# Substitutions in a minibinder against a Gulosibacter response regulator

A phenylalanine on a loop marks this site on a response regulator from Gulosibacter. The site also takes in a positively charged loop and a leucine-rich helix. All structures and outcomes described here came from computational prediction, and none from experiment.

Target sequence: MAPTSVVIVEPHLLVREGFSLILGAHPDFSVVGTADSVDAMVPLVNAEHPELLCVAAKFDDGTTVVDALERLLHVEGARPRVLLLTGKRDDEVVEVATRRGVVGVISKFSTPEDIVLAVRAAVRPDAAPAAR

Starting binder, 63 residues: MSLKELIKIFLREARALYEKFERVMREGGPDSEDEAEDVLDDLEAIAYWAGIFLEYLRRAARR

Backbone model:
């Protein structure tokens, strides 16, 4: 049984490495790539065809997860599921992304255990948006 | 990841945020308060994750 393929799209290296460390400790996941921007995400998705993207709410070039969701409409093959990684001032973006079909939302300040639980919930075939 | 690598990464990211903050404050555009707050939020996230890595390193050292 192959592990779930995950790509992490997050502008800050330490946060990206933290998610990779946490998920990489669990054999049910494989972090197949990381990107620091929406522009870098697209070719990685087309090359790796990940099952799940963990995507930050905002990026250094002014783009957001909403831009990422728009770009994903045009990728080849099945679209990955998107788990939104939030900071503290992201409420408006979270609201829009939730209506656009992200499979869950989790804070960047969550514990490692809660991150694993959220990622597992996001990859289940019948996953529903997490209750608040 | 080793402690040395963690310190190097943290210093690099903190320097980048410091330079961004100085640019935002020097230029003082109409969005400068929001941009400064975003820099602060980013710094908080980096600090949080540095703490997570430190705890993992301490657990590994204890055996």
């Amino acid at each position: 049984m192959a592990p779930t393929s995950v790509v992490i799209v997050e502008p800050h290296l330490l946060v990206r490495e933290g998610f990779s460390l946490i998920l990489g400790a669990h054999p049910d996941f494989s972090v197949v790539g990381t990107a620091d921007s929406v522009d870098a995400m697209v070719p990685l998705v087309n090359a790796e065809h990940p099952e799940l993207l963990c995507v930050a709410a905002k990026f250094d070039d002014g783009t957001t997860v909403v831009d990422a969701l728009e770009r994903l409409l045009h990728v080849e093959g099945a679209r990955p599921r998107v788990l939104l990684l939030t900071g503290k001032r992201d409420d408006e973006v979270v609201e829009v992304a939730t209506r656009r079909g992200v499979v869950g939302v989790i804070s960047k300040f969550s514990t490692p255990e809660d991150i694993v639980l959220a990622v597992r919930a996001a990859v289940r075939p019948d996953a529903a948006p997490a209750a608040r | 990841m080793s402690l040395k690598e963690l310190i190097k990464i943290f210093l690099r990211e903190a320097r980048a945020l410091y330079e961004k903050f100085e640019r935002v404050m020097r230029e003082g555009g109409p969005d400068s308060e929001d941009e400064a707050e975003d820099v602060l939020d980013d710094l908080e996230a980096i600090a949080y994750w540095a703490g997570i890595f430190l705890e993992y390193l301490r657990r590994a050292a204890r055996r």

In the starting model, the binder's first helix met target His12, Leu13 and Leu14. Its second helix presented acidic residues to target Lys88 and Arg89, Tyr48 to target Phe109, and Trp49 to a hydrophobic patch. Each variant was built from and compared with the parent sequence, meaning the best design up to that point.

## Ile46→Trp and Phe53→Val

The variant with Ile46→Trp and Phe53→Val, both in the second helix, ranked worse. Trp46 lay against target Leu14 instead of His12. Phe53 had covered target Leu14, Glu17, Gly18 and Leu21, whereas the smaller valine reached only Leu21. Either loss of packing could have contributed.

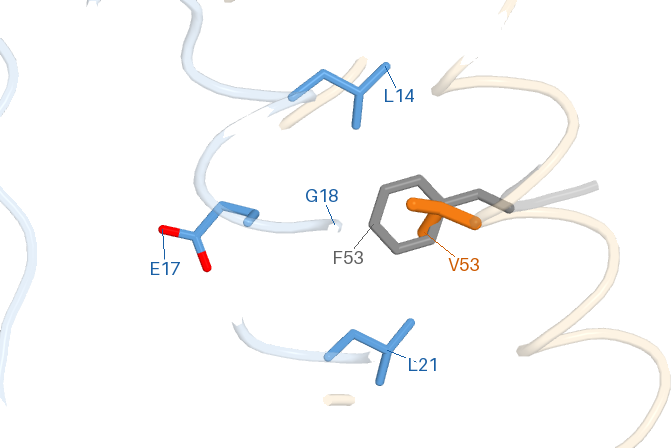
Phe53→Val, with the old side chain in gray, the new one in orange, and target Leu14, Glu17, Gly18 and Leu21 in blue. Here and below, any dashes link polar atoms that lie close in one sampled model; a bond that most other predictions lack is treated as absent in the text.

## Glu13→Val and Phe53→Arg

Combining Glu13→Val with Phe53→Arg left the ranking about the same, so neither was kept. Valine gave up the hydrogen bonds from binder Glu13 to the backbone of target Leu13 and Leu14. Arg53 traded aromatic packing for a salt bridge with target Glu17, and binder Asp38 gained one with target Lys58, possibly offsetting the losses.

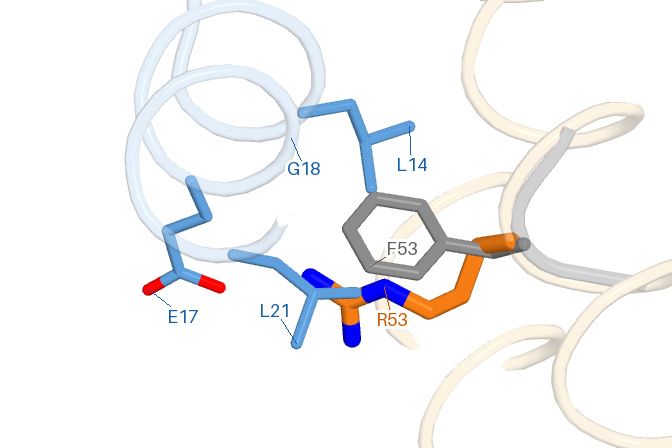
Phe53→Arg beside target Leu14, Glu17, Gly18 and Leu21.

## Glu13→His and Asp41→Met

With Glu13→His and Asp41→Met, the binder underperformed in silico. His13 touched target Leu14 but lacked the glutamate's backbone hydrogen bonds. In the second helix, Met41 contacted target Phe109 in place of Arg89, which also lost its salt bridge to binder Asp38. Poorer polar anchoring of both helices was a plausible cause.

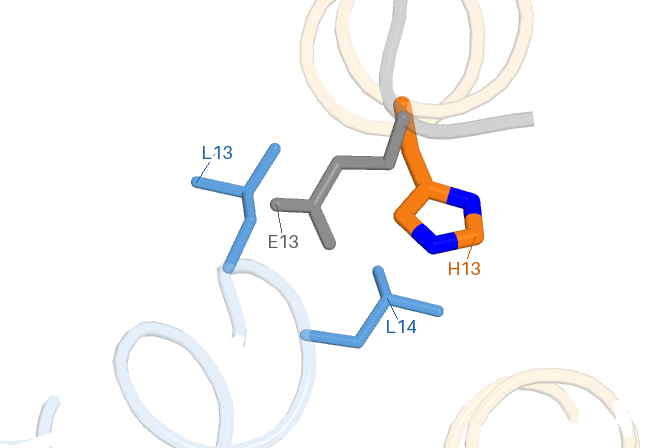
Glu13→His near target Leu13 and Leu14, with the old binder laid onto the new pose.

## Asp41→Val and Tyr56→Asn

Asp41→Val with Tyr56→Asn was far inferior by the score. In the parent sequence, Asp41 had rested against target Arg89 and Tyr56 against target Leu21. The variant could not be placed reliably on the target, leaving no new contacts to interpret.

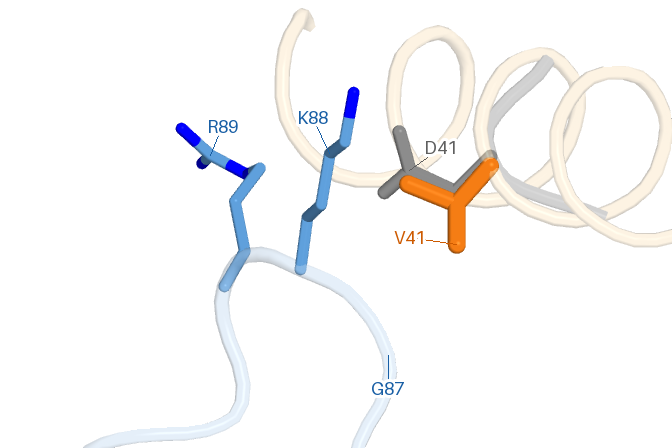
Asp41→Val with target Gly87, Lys88 and Arg89.

## Ile9→Val and Leu17→Met

The first-helix substitutions Ile9→Val and Leu17→Met ranked far worse. Val9 still met target Leu13 and Leu14, while Met17 lost only a marginal contact with target His12. Binder Asp41 also left target Arg89, but these modest changes did not explain so large a drop.

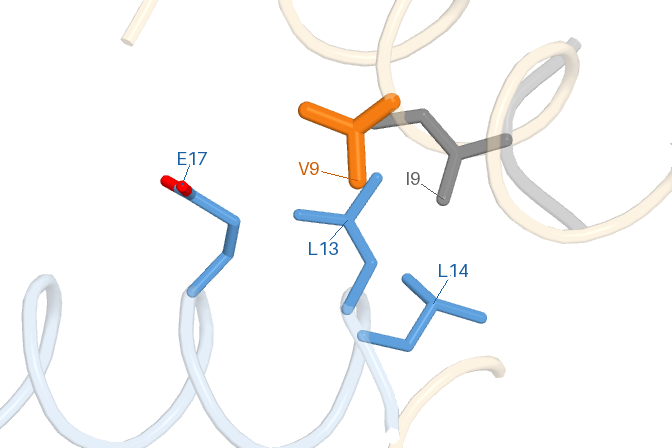
Ile9→Val beside target Leu13, Leu14 and Glu17.

## Ile46→Met and Tyr48→His

Ile46→Met and Tyr48→His together were predicted to diminish binding. His48 preserved the tyrosine's packing against target Phe109 and its hydrogen bonds to the backbone of Phe109 and Ser110. Met46 left target His12 and only grazed Leu14, and binder Glu13 also lost touch with His12. Reduced packing around that histidine may have mattered.

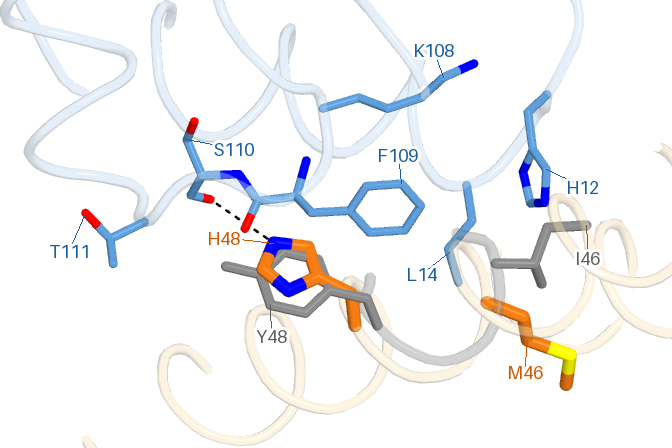
Tyr48→His and Ile46→Met with target His12, Leu14, Phe109 and Ser110.

## Glu37→Ala and Phe53→His

The variant carrying Glu37→Ala and Phe53→His outperformed the parent sequence in silico and replaced it. Ala37 still touched target Arg89, and binder Asp38 gained a salt bridge with target Lys58. His53 stayed against target Leu14 and Glu17 while adding hydrogen bonds to the backbone of Leu14 and Gly18. Glycine leaves a helix backbone accessible, which may have suited a polar ring, although neither substitution was tested alone.

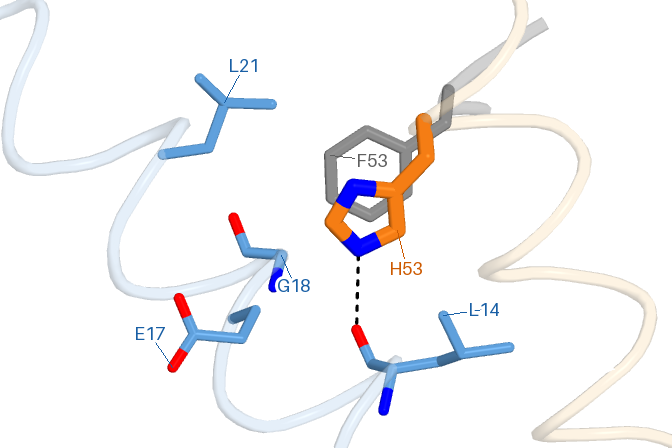
Phe53→His beside target Leu14, Glu17, Gly18 and Leu21.

## Leu6→Trp and Asp42→Gln

Leu6→Trp with Asp42→Gln ranked far worse than the new parent sequence. Like the leucine, Trp6 only brushed target Leu14. Gln42 stayed against target His12 and added a hydrogen bond to it, but binder Trp49 lost contact with target Leu14. Disturbed packing or the removal of a negative charge may have outweighed the new bond.

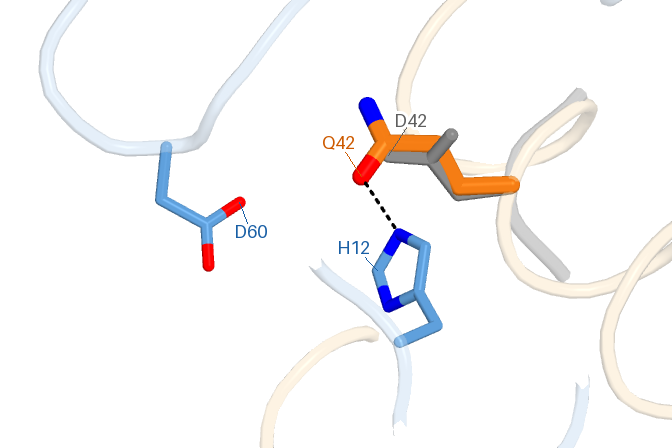
Asp42→Gln with target His12 and Asp60.

## Ile9→Trp and Tyr48→Leu

Ile9→Trp and Tyr48→Leu came out about level with the parent sequence and were not carried forward. The larger Trp9 reached target Glu17 as well as Leu13 and Leu14. Leu48 remained against target Phe109 but could not hydrogen-bond to the backbone of Ser110, and binder Asp38 lost its bridge to target Lys58. Gains and losses may have cancelled.

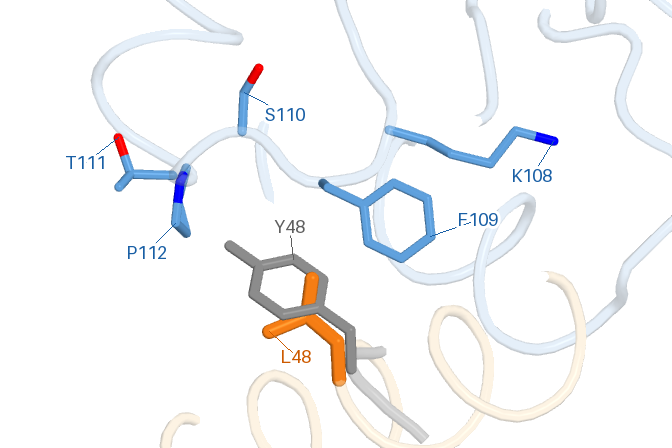
Tyr48→Leu beside target residues Lys108 through Pro112.

## Met1→Arg and Glu13→His

Introducing Met1→Arg and Glu13→His was predicted to diminish binding sharply. At the binder's N-terminus, arginine lost the methionine's faint contact with target Glu17. His13 still touched target Leu13 but no longer hydrogen-bonded to its backbone, which seemed the more substantial loss.

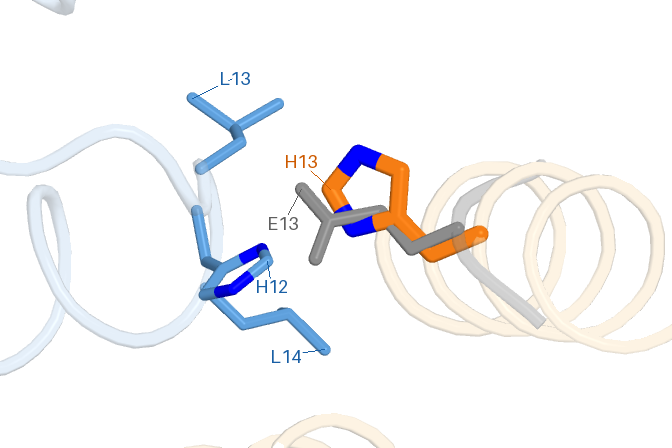
Glu13→His with target His12, Leu13 and Leu14.

## Glu13→Ile and Tyr56→Trp

Glu13→Ile with Tyr56→Trp underperformed by a wide margin in silico. Ile13 lay against target Leu14, with no polar side-chain group to replace the hydrogen bond to target Leu13. Despite its size, Trp56 kept target Leu21 but lost Ile22. Added hydrophobicity apparently did not compensate.

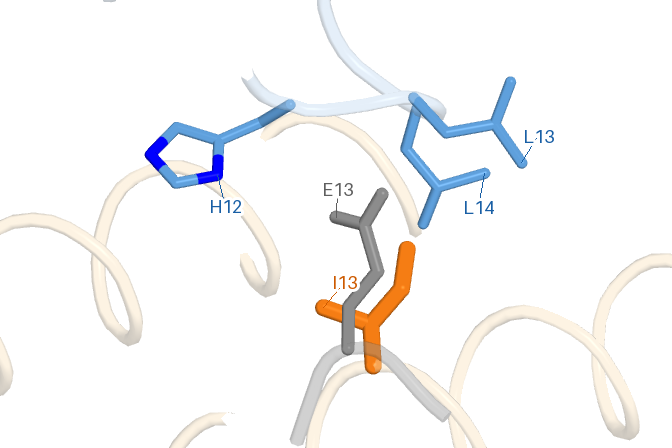
Glu13→Ile beside target His12, Leu13 and Leu14.

## Asp41→Val and Ile46→Val

Asp41→Val with Ile46→Val was superior by the score, and this variant became the parent sequence. Val41 gave up a salt bridge with target Arg89 but nestled against Gly87, Lys88, Arg89 and Phe109. Lysine and arginine have long hydrocarbon stems, so even a charged loop can offer nonpolar surface. Val46 retained target His12, while binder Leu6 settled against target Leu14 and binder His53 against target Gly18.

Broader packing probably helped. However, Asp41→Val had fared very poorly alongside Tyr56→Asn in the starting design, so its value may have depended on the surrounding sequence.

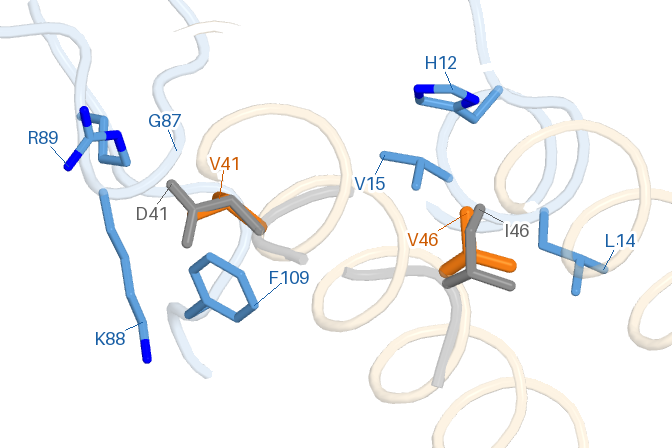
Asp41→Val and Ile46→Val with target His12, Gly87, Lys88, Arg89 and Phe109.

## Ala16→Asp and Asp34→Glu

Ala16→Asp and Asp34→Glu made no appreciable difference to the ranking, and the parent sequence stood. Binder position 16 had no persistent target contact before or after. Glu34 preserved the salt bridge with target Arg89, suggesting that either length of acid could serve.

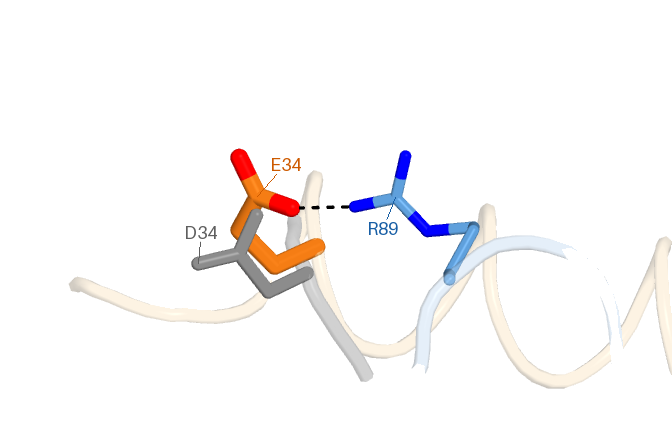
Asp34→Glu beside target Arg89.

## Glu13→Asn and Lys20→Ile

The pair Glu13→Asn and Lys20→Ile ranked far worse. Asn13 kept the hydrogen bonds to the backbone of target Leu13 and Leu14, though without a charge. Ile20 touched target Asp60 but could not replace the lysine's salt bridge, and binder Asp42 now sat close to that same acid. Attraction may thus have given way to repulsion.

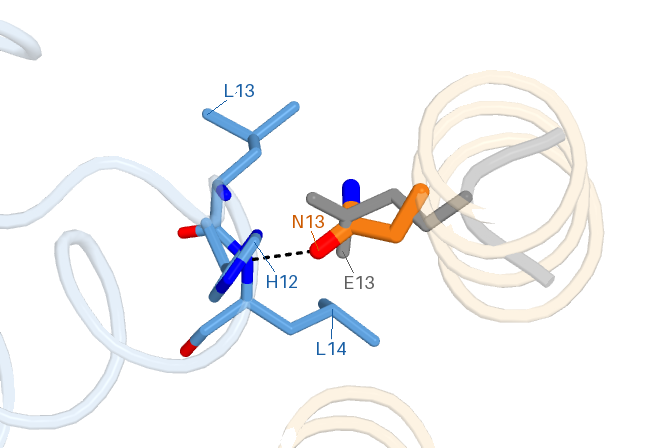
Glu13→Asn with target His12, Leu13 and Leu14.

## Ala47→Thr and Tyr56→Asn

With Ala47→Thr and Tyr56→Asn, the variant roughly tied the parent sequence, which was retained. Neither residue at binder position 47 engaged the target consistently, and Asn56 still reached target Leu21. The aromatic ring therefore seemed dispensable in this background.

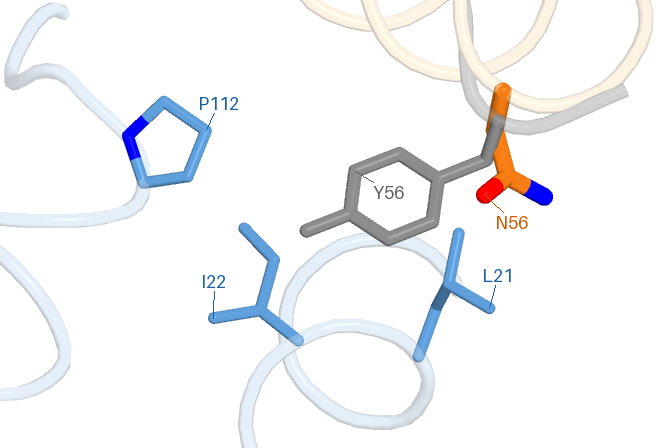
Tyr56→Asn near target Leu21, Ile22 and Pro112.

## Glu44→Tyr and Tyr48→His

Glu44→Tyr plus Tyr48→His proved far inferior by the score. Tyr44 stayed against target Lys88 and Phe109 but lost the salt bridge to the lysine. His48 retained target Phe109 without the hydrogen bond to Ser110. Since the packing survived, the missing polar interactions were the likelier cause.

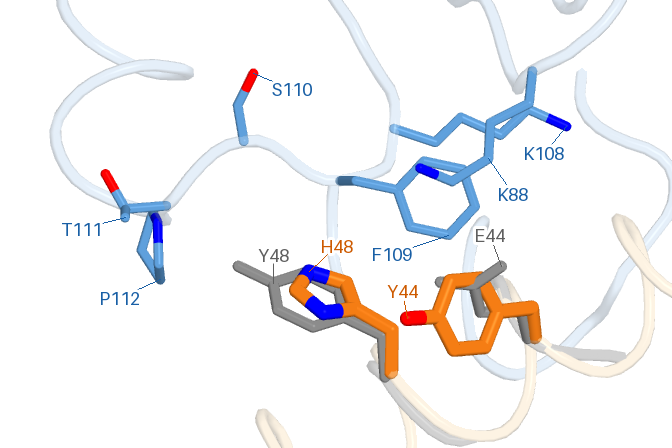
Tyr48→His and Glu44→Tyr with target Lys88, Phe109 and Ser110.

## Glu13→Met and Glu44→Tyr

Glu13→Met and Glu44→Tyr were predicted to diminish binding greatly. Met13 touched target Leu14 without the former backbone hydrogen bonds, and Tyr44 kept target Phe109 but lost Lys88 altogether. Each glutamate had made interactions that its neutral replacement did not, though their shares in the decline could not be separated.

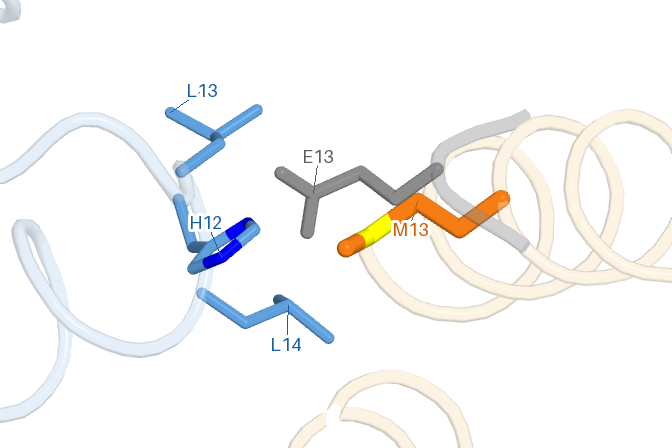
Glu13→Met beside target His12, Leu13 and Leu14.

## Tyr48→Phe and Ile52→Glu

After Tyr48→Phe and Ile52→Glu, the binder underperformed in silico. Lacking the hydroxyl, Phe48 held on to target Phe109 but lost the hydrogen bond to Ser110. Glu52 only skimmed target Pro112, whose nonpolar ring probably suited isoleucine better.

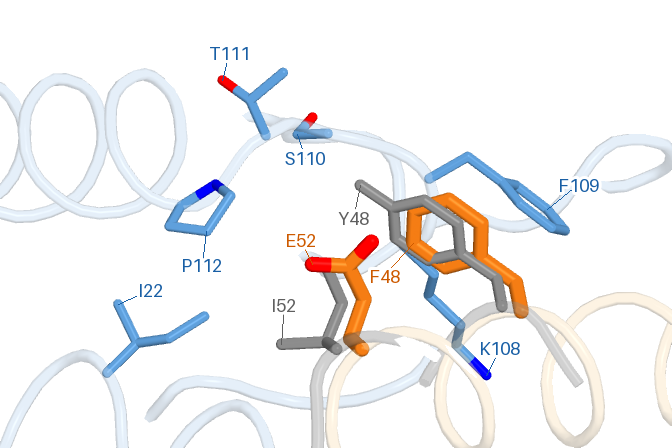
Tyr48→Phe and Ile52→Glu with target Ile22, Phe109, Ser110 and Pro112.

## Leu6→Phe and Val46→Leu

Leu6→Phe with Val46→Leu ranked worse. Phe6 remained against target Leu14, and Leu46 shifted there from target His12, while binder Phe10 lost its own contact with Leu14. The larger side chains may have crowded that leucine at the expense of the histidine.

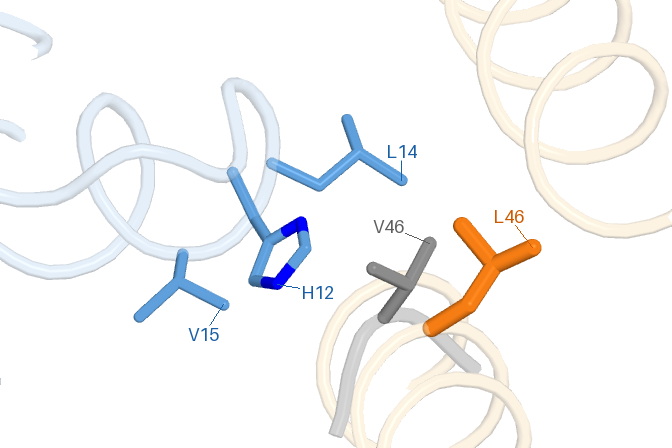
Val46→Leu beside target His12, Leu14 and Val15.

## The resulting design

The best design carried Glu37→Ala, Asp41→Val, Ile46→Val and Phe53→His. It ranked far better than the start, and its interface was predicted with confidence.

Final sequence: MSLKELIKIFLREARALYEKFERVMREGGPDSEDEAADVLVDLEAVAYWAGIHLEYLRRAARR

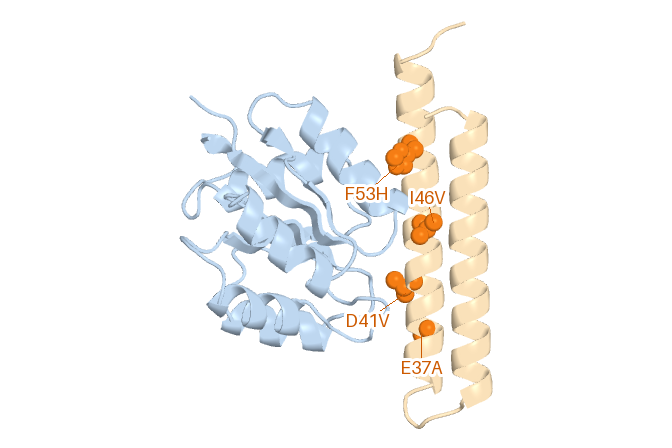
The whole final complex, with the target in pale blue, the binder in pale orange and the side chains that differ from the start as orange spheres.

## What this target wants from a binder

The predictions favored a hydrophobic center with well-placed polar contacts around it. Binder Trp49, which was never substituted, lay among target Leu14, Val15, Gly18, Phe19, Ile22 and Ile115 and hydrogen-bonded to the backbone of Lys108. Binder Leu6, Ile9 and Phe10 covered target Leu14, and binder Ile52 met target Pro112. The favored pairs were histidine at binder position 53, for the target backbone near Gly18, with alanine at 37, and compact valines at 41 and 46, facing target Phe109 and His12 respectively.

The preferred charges were complementary: binder acids at 34 and 38 for target Arg89, binder Glu44 for target Lys88, and binder Lys20 for target Asp60. Binder Glu13 bonded to the backbone at the start of the target helix, where a negative charge is generally welcome. Every variant replacing it ranked lower, except the one that also introduced Arg53. Binder Tyr48 combined packing with a backbone hydrogen bond, although leucine was tolerated there alongside Trp9.

The predictions disfavored variants with tryptophan, methionine or leucine at binder position 46, all of which left target His12. They also disfavored those with an aromatic residue at 6, a glutamate at 52, or the charge removed at 20, 42 or 44. Because substitutions came in pairs, each of these single-position preferences remained an inference.